Mutating a nanobody against a Spirulina peptidoglycan-binding domain

The target, a peptidoglycan-binding domain-containing protein from Spirulina subsalsa: MKGSISATQIKFPILSEPLRLGSEGRFVKVLQLQLESQGFFLGRVDGVFGRNTLAAVRAFQAEFGLSIDGVVGAATWRNLGGEYYGREKVVFPMSIFS

The starting binder, a 126-residue nanobody: QVQLQESGGGLVQAGGSLRLSCAASGNNSNLRIMGWYRQAPGKERELVASIFSTGAAGYADSVKGRFTISRDNAKNTVYLQMNSLKPEDTAVYYCAAASRSPYGRGRGATSANKYWGQGTQVTVSS

A model of the two together, with the target as the first chain:
């Protein structure tokens, strides 16, 4: 199909910061919809990153060989089919305590 | 193509226990996640517990520590052990399951199939 985008090629919003337990909003709804569409999520698509969303993210990460941290950063978002265009977290203050 | 059949509901005194079972039949070889919802009268349906084919499980805060979900992949059966039951656990409990998506990640809106049981009543009396 030349010059057309089929319904099977959905553009995800560009994510610029990680999603994690406690995150809320439209990016979390997109996350939940994608996890549901791939069979990882049975919960409600409510835009609230709760424990059900956390379990689905960790299951996704395990299946696709990602770090199983429950945090949707660049690697996880890209494996879900999205684009991530943001700064990675800078490693600092924890060294103050060691 | 997948049928879910719940069993094990009933009437129990507060502090008691029940064990729910849900057997999947039909074209059931591709169920990635199974779980239990509940709905009390006048309330929204809520996910109580879920379990992946890997054994990884999740729980609602209201049941954590009291309920245990388990799964027999060979039988495609999921169980919910409900201990220390309270009157607020009274609800119809529904089995749910989802298959793996037949298409890869990021390839569009093709959905995994979701399946529901008909429900089983759990009543906890004080």
């Amino acid at each position: 199909m030349k010059g057309s985008i089929s319904a099977t090629q959905i553009k995800f919003p560009i994510l610029s910061e990680p999603l994690r337990l406690g995150s809320e909003g439209r990016f979390v709804k997109v996350l939940q919809l994608q996890l549901e569409s791939q069979g990882f999520f049975l919960g409600r698509v409510d835009g609230v990153f709760g424990r059900n969303t956390l379990a689905a993210v960790r299951a996704f990460q395990a299946e696709f060989g990602l770090s199983i941290d429950g945090v949707v950063g660049a690697a996880t978002w890209r494996n879900l089919g999205g684009e991530y265009y943001g700064r990675e977290k800078v490693v600092f203050p924890m060294s103050i305590f060691s | 193509q997948v049928q879910l059949q719940e069993s094990g509901g009933g009437l129990v005194q507060a502090g008691g226990s029940l064990r729910l079972s849900c057997a999947a039949s039909g074209n059931n070889s591709n169920l990635r996640i199974m779980g239990w919802y509940r709905q009390a009268p006048g309330k929204e349906r809520e996910l109580v517990a879920s379990i992946f084919s890997t054994g990884a499980a999740g729980y609602a805060d209201s049941v954590k520590g009291r309920f245990t979900i388990s799964r027999d992949n060979a039988k495609n059966t999921v169980y919910l052990q409900m201990n220390s039951l309270k009157p607020e656990d009274t609800a119809v409990y529904y089995c749910a399951a989802a298959s793996r998506s037949p298409y890869g990640r990021g390839r569009g809106a093709t959905s995994a199939n979701k399946y529901w049981g008909q429900g089983t009543q759990v009543t906890v009396s004080s």

The site spans the target's helical residues E36 to Q38, the loop from G39 to G43, and a helical face from R51 to E63. Numbering runs sequentially along each chain, not by an antibody scheme. All structures and outcomes here are computed, and none has been tested experimentally. Each candidate is built from and compared with the reference, the best design so far.

1. What does L31I do in the binder's CDR1? Prediction: it is computed to be favorable and becomes the reference. Neither side chain makes steady contact with the target. Binder S101 gains a backbone hydrogen bond with target S37, so any benefit is probably indirect.

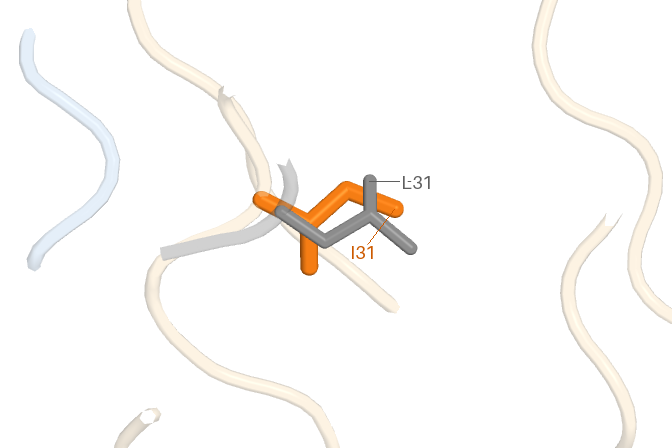
L31I, with no target residue near enough to draw; close-ups show old side chains in gray, new ones in orange and target residues in blue. In every panel, a dashed line is a polar contact in that particular model; the text counts only contacts that most of the models share.

2. How does M34R, also in CDR1, fare? Prediction: the mutation is computed to be unfavorable and is dropped. The methionine only grazes target L42, and with arginine the complex cannot be placed reliably. A charge may be hard to accommodate beside that hydrophobic residue.

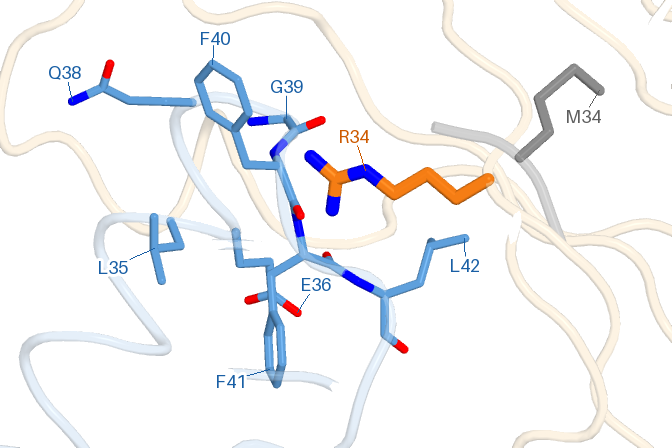
M34R laid onto the earlier pose, near target residues including F40, F41 and L42.

3. What about I33P next door? Prediction: this candidate is computed to be unfavorable, so isoleucine stays. It rests against target L42, whereas proline yields no dependable pose. Proline may both remove hydrophobic contact and distort the CDR1 backbone.

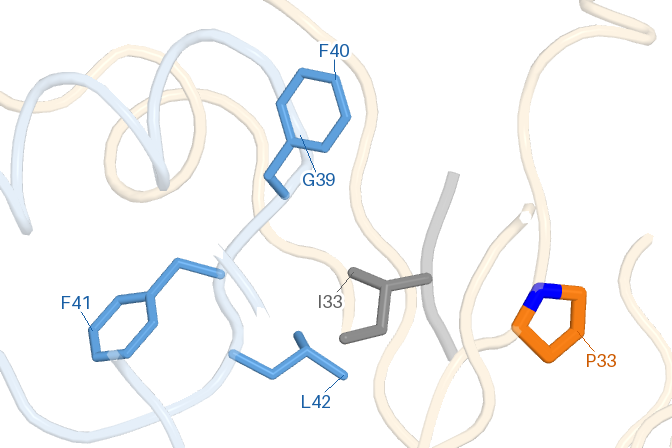
I33P laid onto the earlier pose, beside target G39 to L42.

4. What happens with S50G in CDR2 and G106V in CDR3? Prediction: the pair is computed to be strongly unfavorable and is discarded. Binder S50 brushes target L42, and binder G106 has no steady contact. The new pose is uncertain, and neither mutation can be singled out.

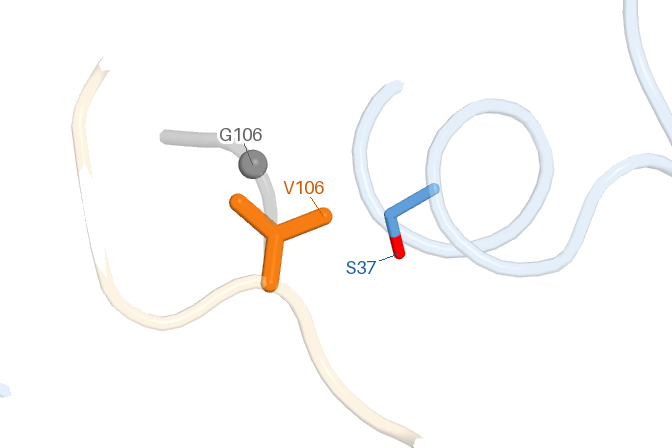
G106V near target S37.

5. Does N113Q in CDR3 change anything? Prediction: it is computed to be unfavorable, and the reference stands. Asparagine hydrogen-bonds to the backbone of target E36 and lies against target S37. Glutamine holds neither contact and the pose shifts, suggesting that the amide needs the shorter reach.

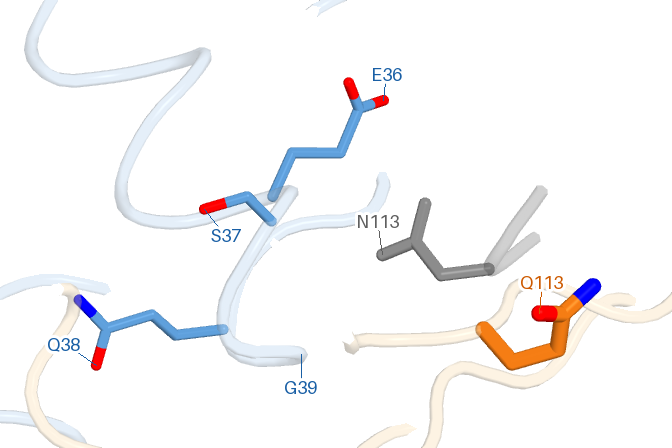
N113Q beside target E36 to G39.

6. How do R105Y and K114Y fare together in CDR3? Prediction: computed to be unfavorable, they are left behind. Binder position 105 loses a faint contact with target Q38. Binder Y114 still touches target E36 and L42 and hydrogen-bonds to the backbone of E36 and F41, but lysine's salt bridge with E36 is gone. That loss may matter, though the pose also moves and the mutations are not separated.

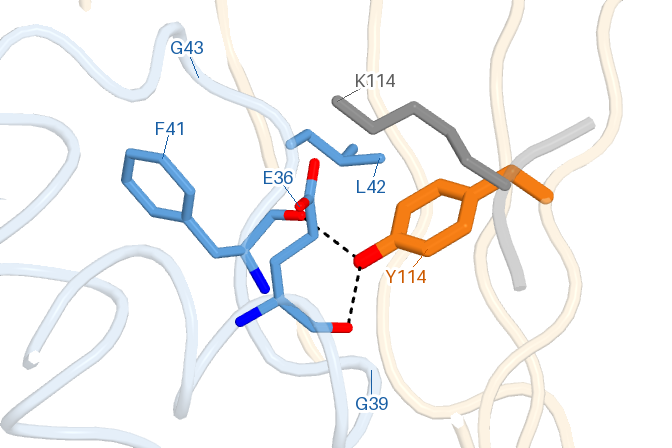
K114Y with target residues including E36, F41 and L42.

7. What does S50L do alone in CDR2? Prediction: it is computed to be strongly unfavorable, and serine is retained. The light touch on target L42 gives way to an unreliable pose. Leucine might seem a natural partner for L42, and the contacts do not explain the result.

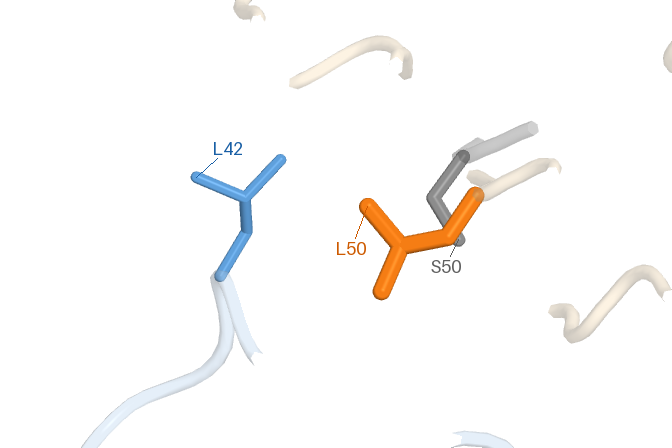
S50L near target L42.

8. What comes of A56I in CDR2 with S101P in CDR3? Prediction: the pair is computed to be favorable and forms the new reference. Binder I56 reaches target A55 and A59, where alanine had no steady contact. Binder P101 trades serine's backbone hydrogen bond with target S37 for contact with target Q38. The pose shifts too, and while added nonpolar contact is a plausible cause, neither mutation alone can take the credit.

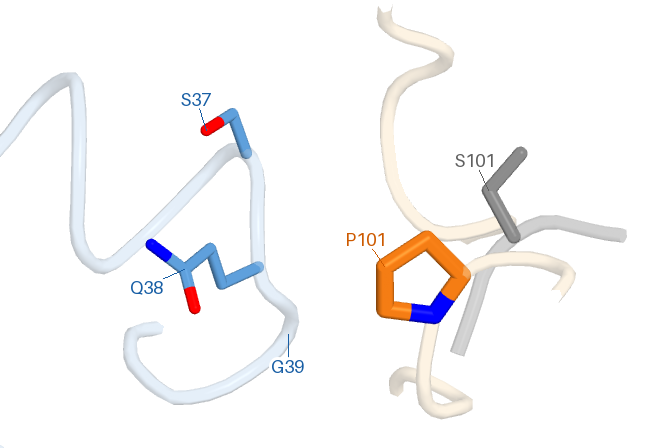
S101P beside target S37, Q38 and G39, with the old binder laid onto the new pose.

9. What is the effect of F52A in CDR2? Prediction: the mutation is computed to be favorable and is carried forward. The ring lay across target F40, A55, A56 and A59, while alanine just grazes A59. However, binder I33 now meets target F40 and binder T54 meets target A62, although hydrogen bonds to target N52 are lost. Removing bulk may let the neighbors settle closer.

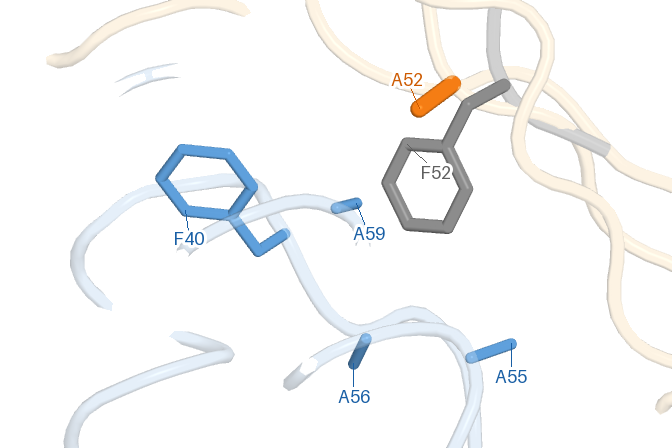
F52A facing target F40, A55, A56 and A59.

10. How does T54S in CDR2 compare? Prediction: it is computed to be about neutral and is not adopted. Without threonine's methyl group, contact with target A62 fades, and binder I56 loses target A59. Neither contact appears decisive.

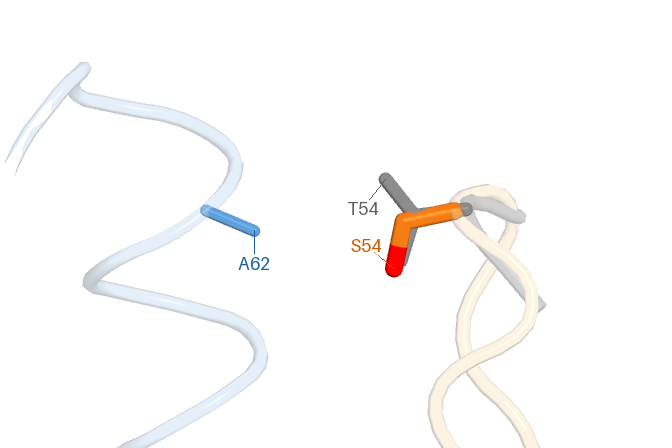
T54S near target A62, with the old binder laid onto the new pose.

11. What does P101A do in CDR3? Prediction: this is computed to be unfavorable, so proline remains. Alanine loses the contact with target Q38, and binder R100 loses a salt bridge with target E63. Proline may help both by touching the target and by bracing the loop.

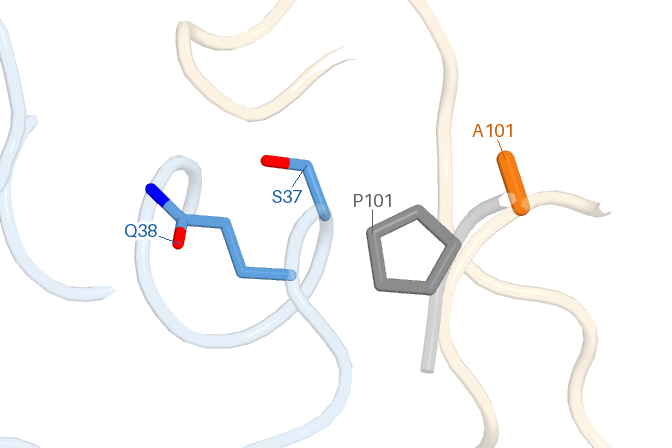
P101A beside target S37 and Q38.

12. How does CDR2 respond to S50W? Prediction: the candidate is computed to be unfavorable and is set aside. Where serine skims target L42, tryptophan hydrogen-bonds to target N52 and covers target A55, A56 and A59. Binder L47 loses its contact with N52, but the contacts give no clear explanation. Touching more of the target is not necessarily better.

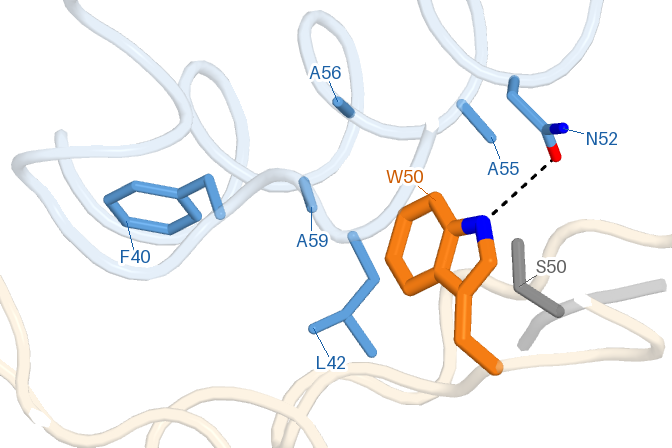
S50W among target residues including N52, A55, A56 and A59.

13. What about S111G in CDR3? Prediction: it is computed to make little difference, and serine stays. Contact with target S37 is replaced by a backbone hydrogen bond to the same residue, while binder R107 gains contacts with target F64 and N79. The rearrangement brings no clear advantage.

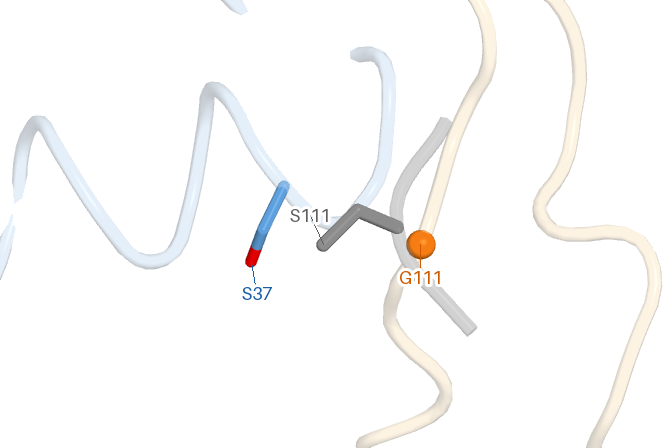
S111G next to target S37.

14. What follows from G58D in CDR2? Prediction: it is computed to be favorable, giving a new reference. Glycine hardly reaches target N52 and A55, but aspartate lies against target A55 and R58 and forms a salt bridge with the arginine. The pose shifts: binder Y37 moves its hydrogen bond from the backbone of target L42 to target N52, and binder E44 loses its salt bridge with target R44. The new charge pair likely outweighs the losses.

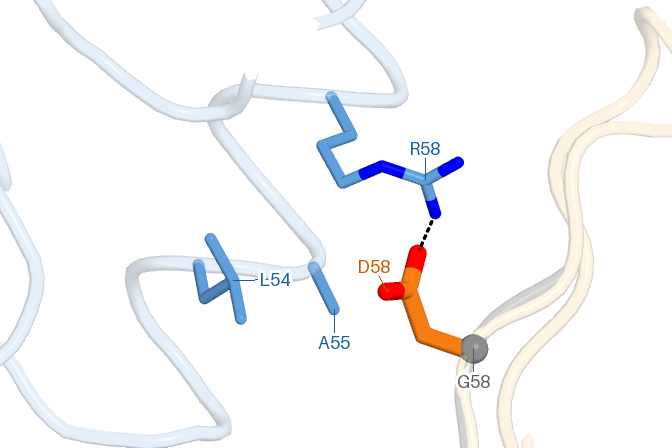
G58D with target L54, A55 and R58, the old binder laid onto the new pose.

15. How do G106Y and K114W behave together in CDR3? Prediction: they are computed to be strongly unfavorable and are not kept. Binder position 106 loses a slight touch on target S37. Binder W114 stays against target E36 and L42 but lacks lysine's salt bridge with E36 and its hydrogen bond to the backbone of target G43. The pose shifts, parting binder Y37 from target N52. Either mutation could be responsible.

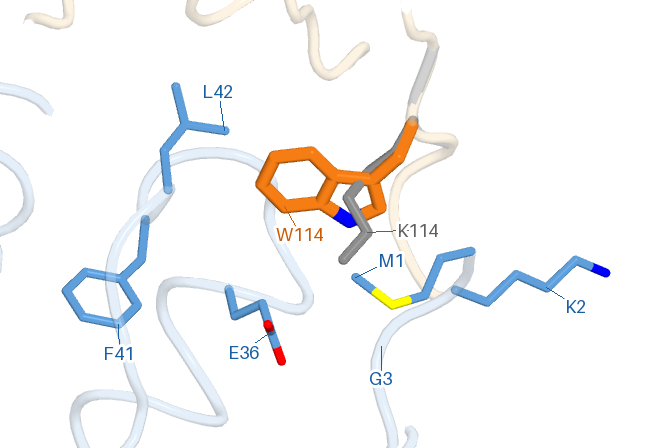
K114W with target residues including E36, F41 and L42, the old binder laid onto the new pose.

16. Does R32Q in CDR1 matter? Prediction: the swap is computed to be roughly neutral, leaving the reference unchanged. Glutamine still lies against target G39 and F40 but gives up the salt bridge with target E63 and the hydrogen bond to the backbone of target Q38. Binder R100 picks up both, which probably compensates.

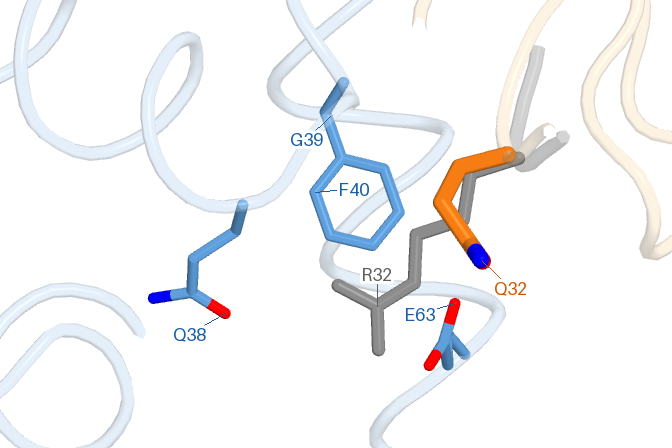
R32Q beside target Q38, G39, F40 and E63.

17. What does A97V do in CDR3? Prediction: no appreciable change is computed, and alanine is kept. Both side chains only brush target L42, so the extra bulk seems to add little.

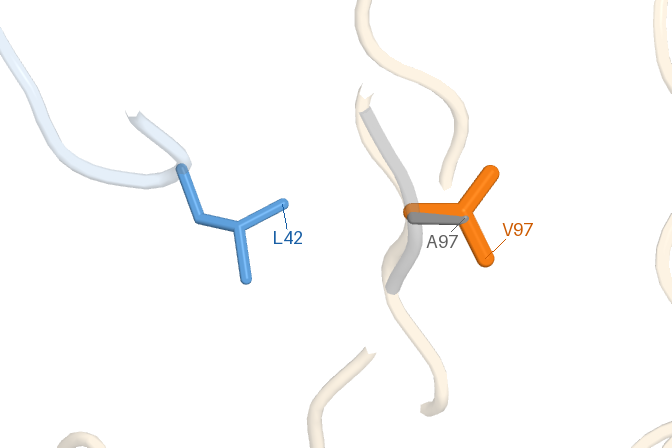
A97V near target L42.

18. How does S99I in CDR3 fare? Prediction: it is computed to be about neutral and is not taken up. Serine grazes target G39, and isoleucine grazes both G39 and target Q38. Such glancing contact apparently gains little from a hydrophobic side chain.

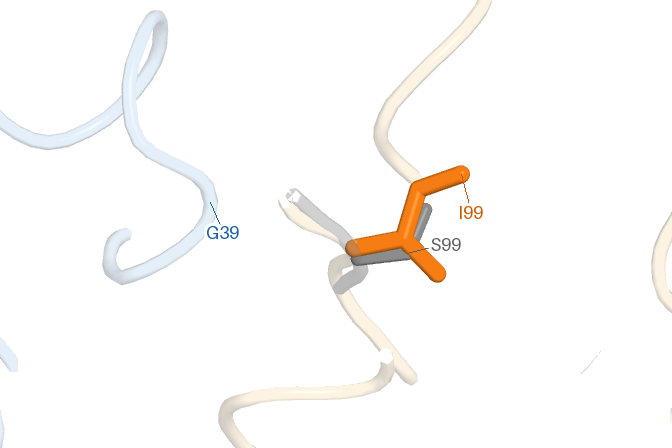
S99I near target G39.

The best design carries L31I, F52A, A56I, G58D and S101P. It is computed to be far more favorable than the start, with a confidently predicted interface.

Its sequence: QVQLQESGGGLVQAGGSLRLSCAASGNNSNIRIMGWYRQAPGKERELVASIASTGIADYADSVKGRFTISRDNAKNTVYLQMNSLKPEDTAVYYCAAASRPPYGRGRGATSANKYWGQGTQVTVSS

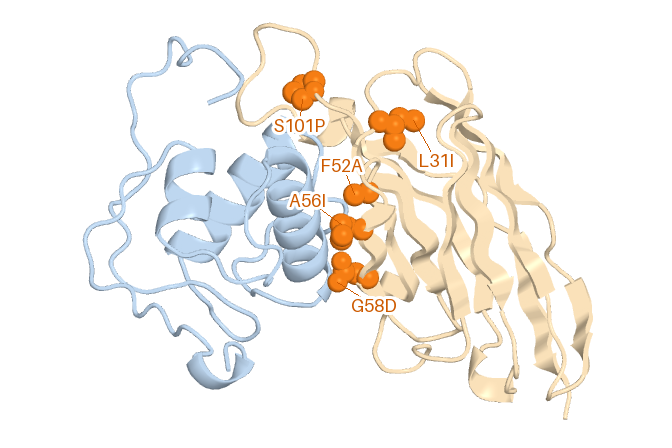
The whole final complex, with the target in pale blue, the binder in pale orange and side chains that differ from the start as orange spheres.

What does this target want? The predictions favor hydrophobic cover for the target's F40 and L42, supplied by binder I33, with binder Y37 bridging target L42 and N52. Along the target's helical face, they favor a small alanine at binder position 52 and an aspartate at 58 that pairs with target R58. Binder I56, introduced only as part of a pair, adds nonpolar contact with target A62 and I68.

Near target E36, the predictions favor the binder's short N113 amide and positively charged K114, and elsewhere in CDR3 they prefer proline to alanine at 101. Target E63 pairs with a binder arginine, apparently from either position 32 or 100. Binder positions 54, 97, 99 and 111 tolerate the changes tried, without gain.

In the binder, the predictions argue against proline at 33, arginine at 34, glutamine at 113, and leucine or tryptophan in place of S50. Aromatics at 114 and larger residues at 106 also warrant caution, though they appear only in paired mutations.